# Nanobody design against a Chitinophagaceae FKBP-type peptidyl-prolyl cis-trans isomerase

Target sequence: MKKTLFVLLAGALVLSSCLKNNSTPACTDQKPEVEEASMLTFALTQGMTPTKDTLGILFQILQPGTTPLVSNTLDTVNIKYEGKLMSGSSFDKSDSTAAILVGQFVYGFQASLAKIGQGGRVKVVIPSYIAYGCQGSGPIPANSPVYFDITILKLGKKR

Starting nanobody, numbered sequentially along the chain: DVQLVESGGGSVQAGGSLRLSCAASGRISSDYIMAWFRQAPGKEREFVVAIFVRYGTTSYADSVKGRFTISVDNAKDTVYLQMNSLKPEDTAVYYCAAFDLSRNPTEEYGYWGLGTQVTVSS

The two are predicted to dock like this:
């Protein structure tokens, strides 16, 4: 089984090489409003007719899945997904993952999972400040919104 | 609310040209993305082109790039789609859409026209 790229790590600390007690002049996250036109245009190219949530995520629920929904960072999910940059370049893909703790994903991915339940599918475009931020991560450049097509194959609720 | 009315559809032979118009009932804001979509019988609606009105930046589907051109006339609140070198594969109902970036998060973005038929015969 091919290993999934670590790009989805829940390192809420985007500054693993840099310990800060406040923001630095070297890197500041962009406001989601600056990214919205690019995000919406890309969503349209992916066949979405999206809604915007209060975090600035553009989303379309294709299948709601069953209740209960993802609701806790200690929940686990087995997912099918594909991630793309606004250029259309795919940076990560899996047809099926092992069980992953929800808290291990970047915050915008956690918020996206919380929109659906087991068997659900959602397409999202996530603004950079709740994805990989002004630092980026591996194949994801600084200040990059990211698209995901996510299916929850199996949901394990916290015990 | 903005109402959108498409016109300019019709029948044309392969290699021909058509120009579609989309008249808006209100002001086309600089905060809009204007777009064209199309739907052939038995197929899902697909993206054709979008323009961000503020900067004039465009995004085209690969299948139409180099053949189609979107433009906006703000004085007339009208969007155009110039379609050149038409192919039978371009046969579809063409829909104009407007997406308001200033919209409240809990509302759907888009305003849609009713569509205009384009038929390209070989």
């Amino acid at each position: 089984m091919k290993k999934t790229l670590f790009v989805l790590l829940a390192g809420a600390l985007v500054l693993s090489s840099c310990l800060k007690n406040n923001s630095t002049p070297a890197c500041t996250d962009q406001k989601p409003e600056v990214e919205e036109a690019s995000m919406l245009t890309f969503a349209l190219t992916q066949g979405m007719t999206p809604t915007k949530d209060t975090l600035g995520i553009l989303f379309q629920i294709l299948q709601p899945g069953t209740t209960p929904l993802v609701s806790n960072t200690l929940d686990t999910v087995n997912i099918k997904y594909e991630g793309k940059l606004m250029s259309g370049s795919s940076f990560d893909k899996s047809d099926s993952t092992a069980a992953i703790l929800v808290g291990q994903f970047v915050y915008g991915f956690q918020a996206s999972l919380a929109k659906i339940g087991q068997g659900g599918r959602v397409k999202v475009v996530i603004p950079s400040y709740i994805a990989y931020g002004c630092q980026g991560s591996g194949p994801i450049p600084a200040n990059s919104p990211v698209y995901f097509d996510i299916t929850i194959l199996k949901l394990g609720k916290k015990r | 609310d903005v109402q959108l009315v498409e016109s300019g559809g019709g029948s044309v032979q392969a290699g021909g040209s058509l120009r579609l118009s989309c008249a808006a009932s209100g002001r086309i804001s600089s905060d809009y993305i204007m777009a064209w979509f199309r739907q052939a019988p038995g197929k899902e609606r697909e993206f054709v082109v979008a323009i961000f009105v503020r900067y004039g930046t465009t995004s085209y589907a690969d299948s139409v790039k180099g053949r189609f051109t979107i433009s906006v006339d703000n004085a007339k609140d009208t969007v155009y789609l110039q379609m050149n070198s038409l192919k039978p594969e371009d046969t579809a109902v063409y829909y104009c859409a407007a997406f308001d970036l200033s919209r409240n998060p809990t509302e759907e973005y888009g305003y849609w026209g009713l569509g205009t038929q384009v038929t390209v015969s070989s």

All structures and binding outcomes here are computed predictions, not measurements.

## CDR3 along the target's helix and strand

Step 1 mutates binder leucine 101 to isoleucine and glutamate 107 to glycine, both in CDR3. Leu101 lies against the target's helical Glu36, Ala37 and Leu40, while Glu107 grazes target Thr51. Predicted binding is improved, and this becomes the working design. Ile101 keeps only target Ala37, but Gly107 forms a backbone-to-backbone hydrogen bond with target Lys52. Binder Thr106 gains target Thr54 as binder Pro105 eases off Lys52. Glycine may let the loop approach the strand, though neither mutation is tested alone.

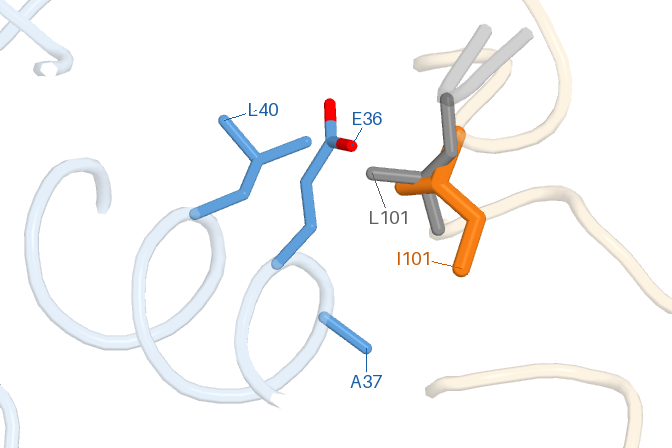
Leucine 101 to isoleucine beside target Glu36, Ala37 and Leu40, with the old side chain gray, the new one orange and target residues blue. Each close-up shows one of several predicted models, with close polar atoms joined by dashes; only those that persist from model to model count as bonds in the text.

Step 2 changes glycine 107 to arginine and tyrosine 109 to glutamine. Gly107 holds the new backbone bond; Tyr109 hydrogen-bonds to target Glu36 and rests against Leu40, Pro50, Lys52 and Leu58. Predicted affinity falls sharply. No reliable pose emerges, possibly because arginine crowds the strand while glutamine offers too little nonpolar surface.

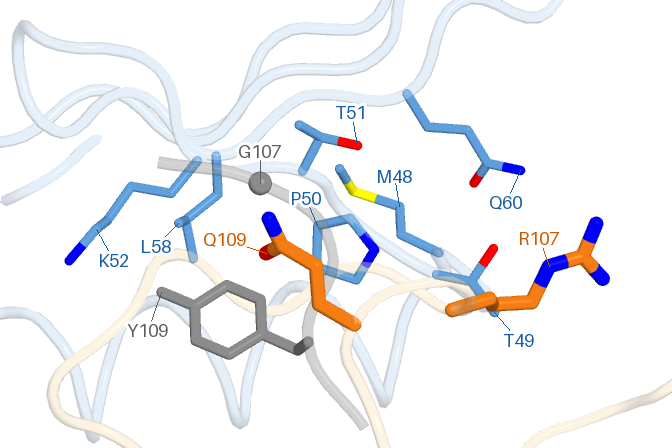
Glycine 107 to arginine and tyrosine 109 to glutamine, overlaid on the earlier pose near target Pro50, Lys52 and Leu58.

Step 3 takes isoleucine 101, which touches target Ala37, to phenylalanine, and proline 105, which brushes target Lys52, to glycine. The variant is much less likely to bind, by the model. Its placement is uncertain: the ring may be too bulky beside the helix, or losing proline may slacken the loop.

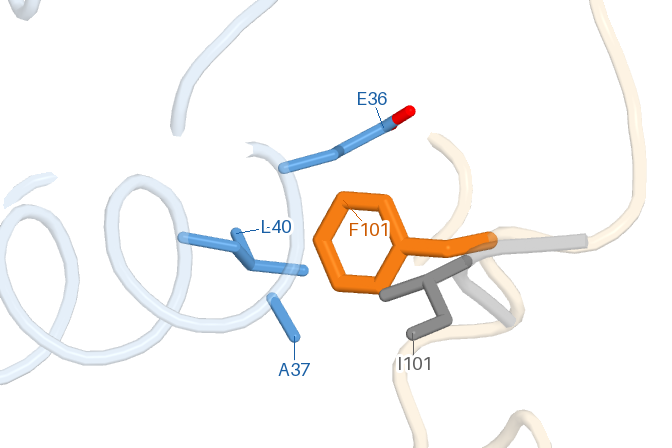
Isoleucine 101 to phenylalanine, overlaid on the earlier pose near target Glu36, Ala37 and Leu40.

Step 4 mutates glutamate 108 to leucine and tyrosine 109 to glutamine. Glu108 only skims target Pro50 and Thr51, whereas Tyr109 reaches from the target's helix to its strand. The predicted effect is strongly negative. Leu108 finds target Leu40, but Gln109 makes no lasting contact, suggesting that a greasy neighbor cannot replace the packing at 109.

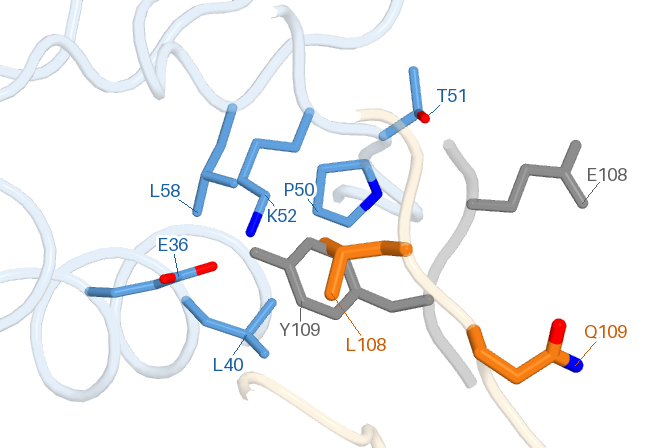
Glutamate 108 to leucine and tyrosine 109 to glutamine near target Leu40, Pro50 and Leu58.

## CDR2 and the CDR3 loop

Step 5 combines phenylalanine 52 to leucine, threonine 106 to isoleucine, glycine 107 to serine and tyrosine 109 to asparagine. Phe52, in CDR2, sits on target Ala37, and Thr106 on target Lys52, Asp53 and Thr54; Gly107 and Tyr109 hold the contacts already described. Predicted binding is far weaker. The nanobody adopts a different pose, with Leu52 against target Leu74 and the other new residues grazing sites such as target Leu9 and Val106. Probably too many supports of the original pose disappear together.

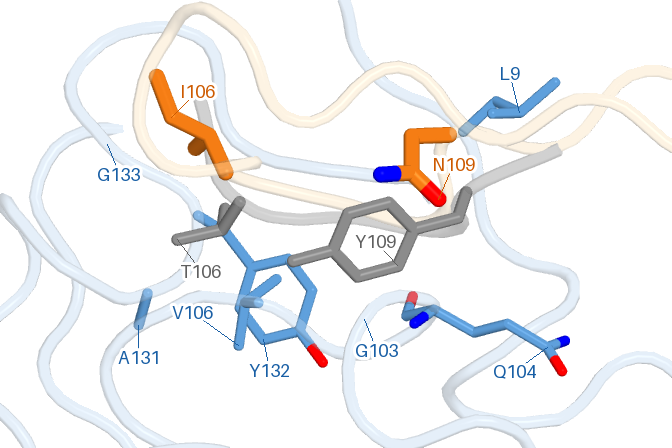
Threonine 106 to isoleucine and tyrosine 109 to asparagine, with the old binder overlaid on the new pose near target Leu9, Val106 and Tyr132.

Step 6 makes four mutations: phenylalanine 52 to tyrosine, isoleucine 101 to leucine, asparagine 104 to serine and glutamate 108 to proline. Phe52 and Ile101 both touch target Ala37, Asn104 grazes target Lys52, and Glu108 remains peripheral. Predicted affinity rises, and all four enter the working design. Ser104 hydrogen-bonds to target Glu36 and Lys52, also engaging Lys52 through a backbone bond. Tyr52 keeps Ala37, Leu101 regains Glu36, and Pro108 makes little contact. Binder Phe37 picks up target Gly47, and Tyr109 shifts its packing from Lys52 to Glu36. The short serine seems well placed to bridge helix and strand, and proline may stiffen the loop, but the credit cannot be divided.

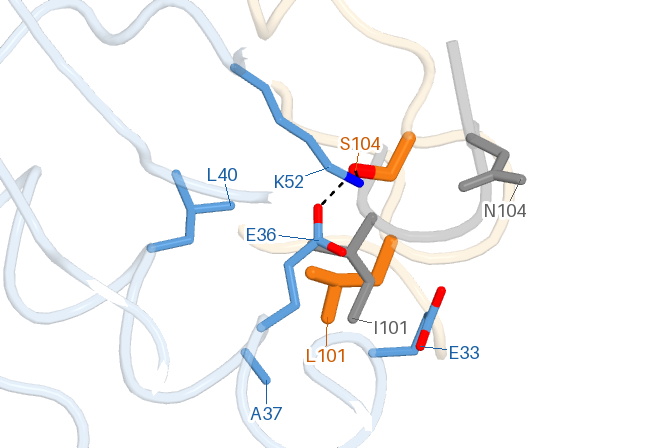
Isoleucine 101 to leucine and asparagine 104 to serine near target Glu36, Ala37 and Lys52.

Step 7 changes phenylalanine 99 to tyrosine, serine 104 to asparagine, proline 105 to serine and tyrosine 109 to phenylalanine. Phe99 covers target Leu40 and Leu44, Ser104 forms the bridge, and Pro105 brushes target Lys52. Tyr109 bonds to target Glu36 and, backbone to backbone, to Pro50. Predicted binding is greatly reduced. Both rings keep most of their packing, and Phe109 retains the backbone bond, but Asn104 and Ser105 merely graze Lys52. Neither 104 nor 109 now hydrogen-bonds to Glu36, a plausible part of the cost.

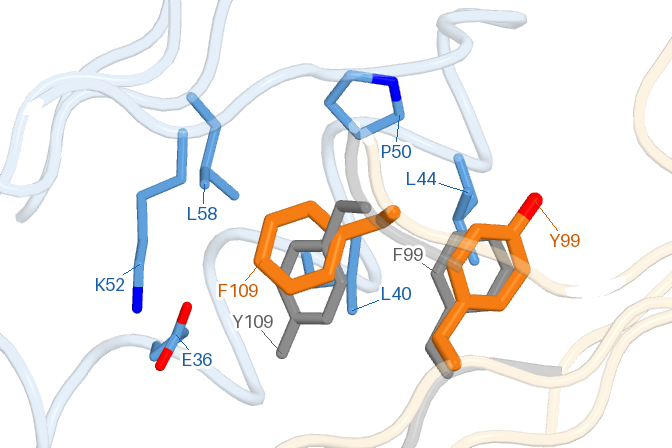
Phenylalanine 99 to tyrosine and tyrosine 109 to phenylalanine near target Glu36, Leu40, Leu44 and Pro50.

## Around the target's Leu40 and Leu44

Step 8 mutates alanine 35 to glycine, serine 59 to asparagine, threonine 106 to asparagine and tyrosine 109 to aspartate. Ala35, in CDR1, lightly touches target Leu44, and Ser59, in CDR2, skims target Thr41 and Thr45. Thr106 rests on target Asp53 and Thr54, and Tyr109 spans Glu36, Leu40, Pro50 and Leu58. The model rates binding much less likely and settles on no dependable pose. Aspartate is a suspect, since it would bring negative charge to a largely nonpolar patch beside target Glu36.

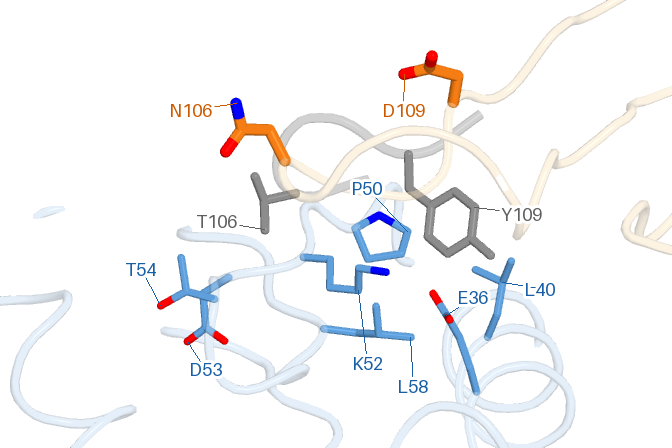
Tyrosine 109 to aspartate and threonine 106 to asparagine near target Glu36, Leu40, Asp53 and Thr54.

Step 9 pairs alanine 35 to lysine with phenylalanine 99 to tyrosine. Both old residues face target Leu44, with Phe99 also covering Leu40. Predicted affinity drops steeply, and the complex is poorly defined. Tyr99 still allowed docking in step 7, so a long, charged lysine beside the leucines may be the greater disruption.

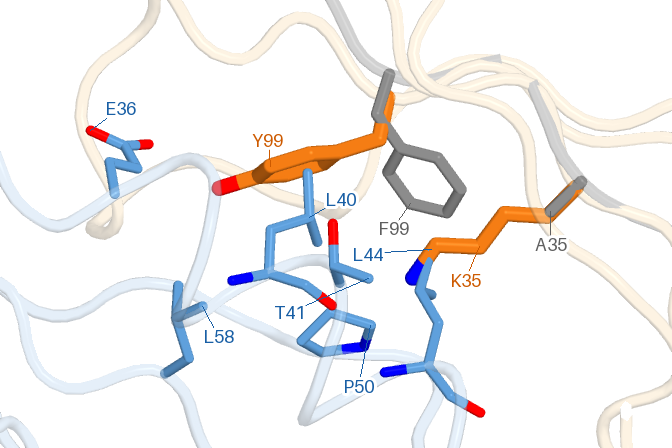
Alanine 35 to lysine and phenylalanine 99 to tyrosine, overlaid on the earlier pose near target Leu40 and Leu44.

Step 10 takes leucine 101, against target Glu36 and Ala37, to valine, and tyrosine 109, against target Glu36, Leu40, Pro50 and Leu58, to arginine. The predicted effect is heavily negative, with no trustworthy pose. Arginine could in principle pair with Glu36, but its charge may suit the surrounding leucines poorly, and valine has less reach toward the helix.

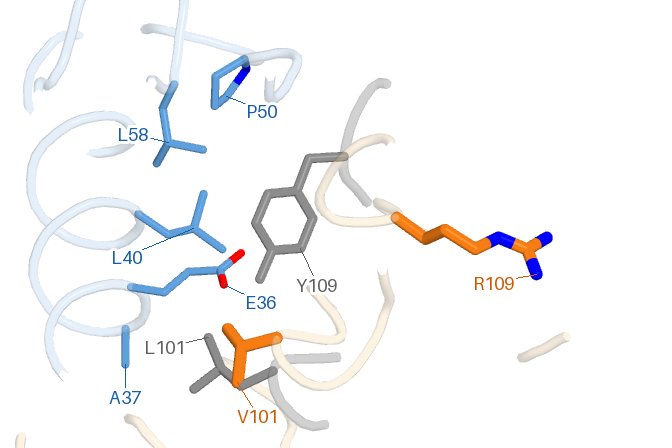
Leucine 101 to valine and tyrosine 109 to arginine near target Glu36, Ala37, Leu40 and Leu58.

## The target's stretch from Pro50 to Thr54

Step 11 changes glycine 107 to threonine and proline 108 to serine. Gly107 bonds to the target's Lys52 backbone, while Pro108 skims Pro50 and Thr51. Predicted binding is much weaker. Thr107 has no stable contact, and Ser108 just brushes Pro50. Binder Thr106 takes over the backbone pairing and binder Leu101 and Pro105 add packing, but Ser104 loses its Glu36 bond and its backbone bond to Lys52. The loop appears to slip out of register.

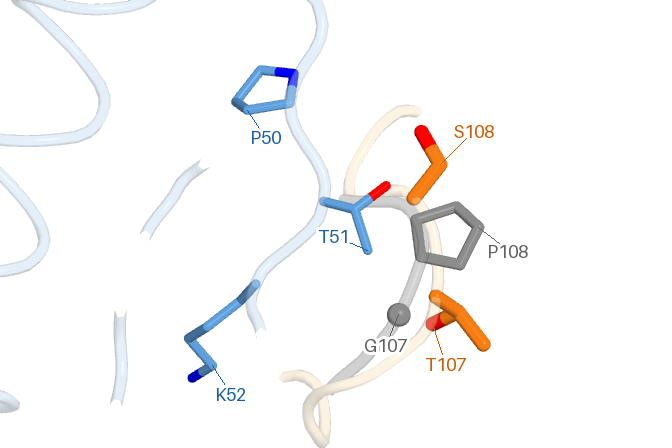
Glycine 107 to threonine and proline 108 to serine near target Pro50, Thr51 and Lys52.

Step 12 mutates threonine 106 to serine and tyrosine 109 to histidine. Thr106 leans on target Asp53 and Thr54, and Tyr109 fills the space between target Leu40, Pro50 and Leu58. Predicted binding is sharply reduced. No convincing pose remains; the missing methyl group and the smaller, more polar ring could each weaken packing.

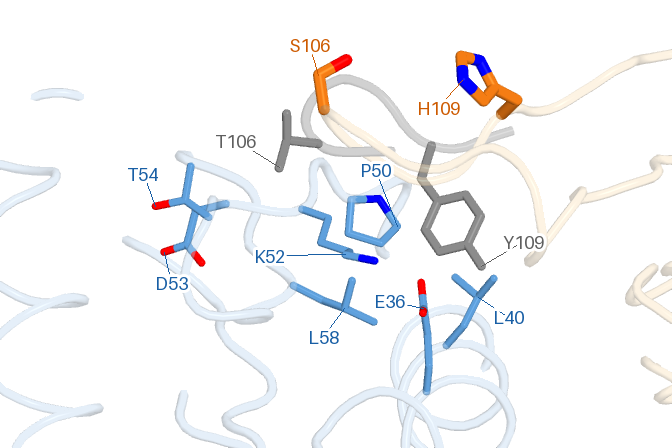
Threonine 106 to serine and tyrosine 109 to histidine near target Leu40, Pro50, Asp53 and Thr54.

Step 13 combines serine 59 to asparagine with tyrosine 109 to leucine. Ser59 grazes target Thr41 and Thr45, while Tyr109 has its Glu36 and Pro50 hydrogen bonds and broad packing. Predicted binding is stronger, and the pair joins the working design. Asn59 settles against target Thr45. Leu109 keeps the backbone bond to target Pro50 and lies against Pro50 and Lys52, giving up Glu36, Leu40 and Leu58. Neither the ring nor its hydroxyl is therefore essential here, perhaps because leucine is nonpolar enough and Ser104 still serves Glu36. The contacts alone do not explain the gain.

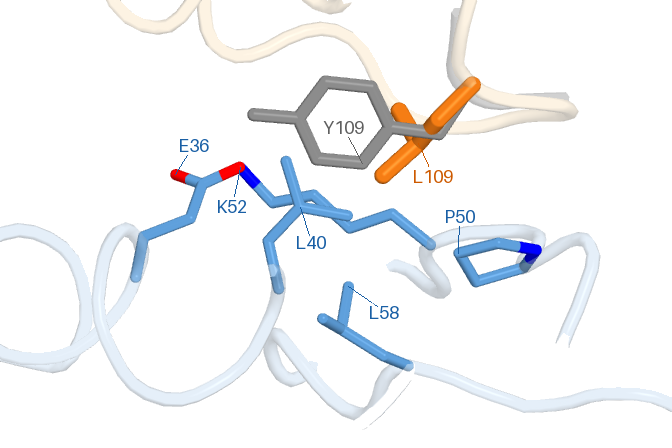
Tyrosine 109 to leucine near target Glu36, Leu40, Pro50, Lys52 and Leu58.

## CDR3 between the target's Glu36 and Leu58

Step 14 changes serine 104, which links target Glu36 and Lys52, to aspartate, and proline 108, near target Pro50 and Thr51, to isoleucine. Predicted affinity falls a long way. Ile108 meets target Lys52 and Leu58, but Asp104 makes neither hydrogen bond and Leu109 loses its backbone bond to Pro50. Repulsion from Glu36 and a reshaped loop are both plausible causes.

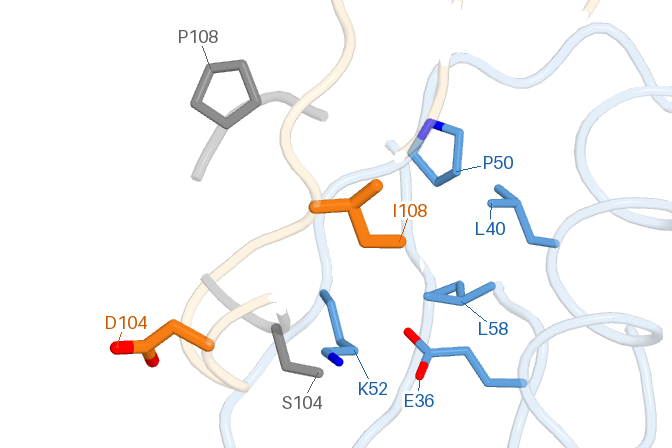
Serine 104 to aspartate and proline 108 to isoleucine, with the old binder overlaid on the new pose near target Glu36, Lys52 and Leu58.

Step 15 takes the bridging serine 104 to glycine, and proline 105, which brushes target Lys52, to leucine. The predicted effect is negative, though milder than in step 14. Both new residues only graze Lys52. Glycine plausibly forfeits the bridge without adding a repulsive charge.

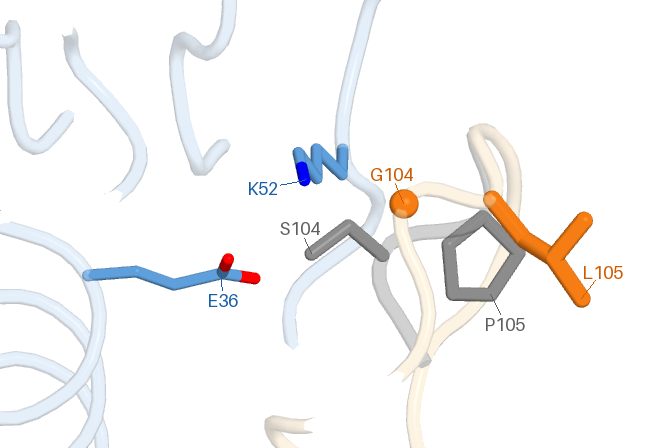
Serine 104 to glycine and proline 105 to leucine near target Glu36 and Lys52.

Step 16 mutates phenylalanine 99 to leucine and leucine 109 to threonine. Phe99 covers target Leu40 and Leu44, and Leu109 holds target Pro50 and Lys52. This variant is far less likely to bind, by the model, and cannot be placed reliably. Shrinking both side chains probably leaves too little nonpolar contact.

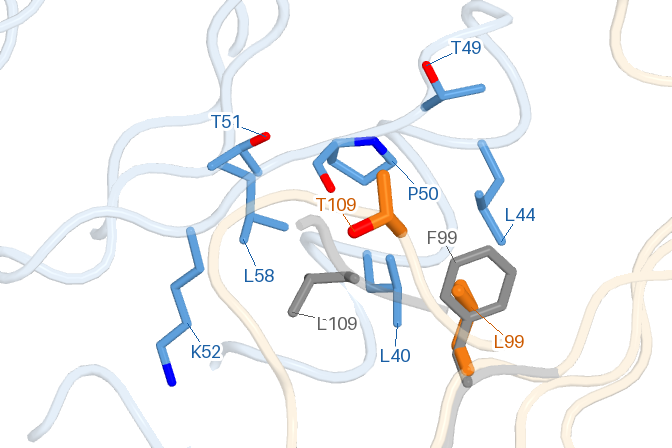
Phenylalanine 99 to leucine and leucine 109 to threonine, overlaid on the earlier pose near target Leu40, Leu44, Pro50 and Lys52.

## The whole interface

The best design comes from step 13. It differs from the start by Tyr52, Asn59, Ser104, Gly107, Pro108 and Leu109, and has much stronger predicted binding and a confidently modelled interface.

Final sequence: DVQLVESGGGSVQAGGSLRLSCAASGRISSDYIMAWFRQAPGKEREFVVAIYVRYGTTNYADSVKGRFTISVDNAKDTVYLQMNSLKPEDTAVYYCAAFDLSRSPTGPLGYWGLGTQVTVSS

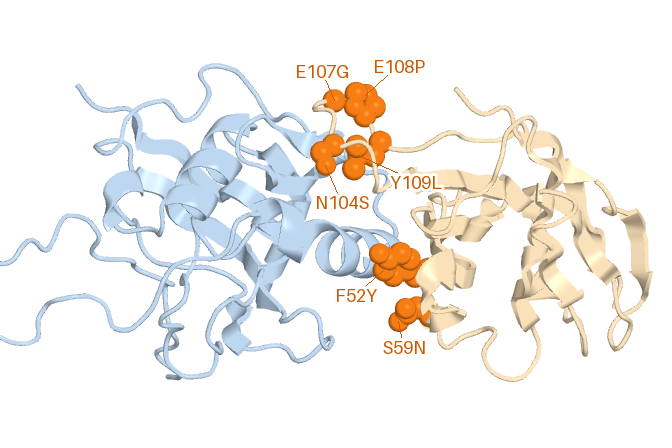
The final complex, with the target pale blue, the binder pale orange and side chains that differ from the start as orange spheres.

The predictions favor nonpolar cover for the target's helix. Binder Ile33 and Phe99 meet Leu40, framework Phe37 and Phe47 join Phe99 on Leu44, and Tyr52 and Leu101 meet Ala37. At the edges, binder Asn59 rests on target Thr45 and Trp112 on target Thr49.

They also favor a CDR3 that pairs its backbone with target Pro50 and Lys52. The preferred binder residues are a small hydroxyl-bearing serine at 104 for target Glu36, threonine at 106 over target Asp53 and Thr54, glycine at 107, and leucine or tyrosine at 109. Prolines at 105 and 108 may help hold that shape.

Disfavored variants replace binder Phe99 or Ser104, add a side chain to Gly107, put charge at 35, or place charged or smaller polar residues at 109. Every step changes several residues, so these preferences are inferred from combinations.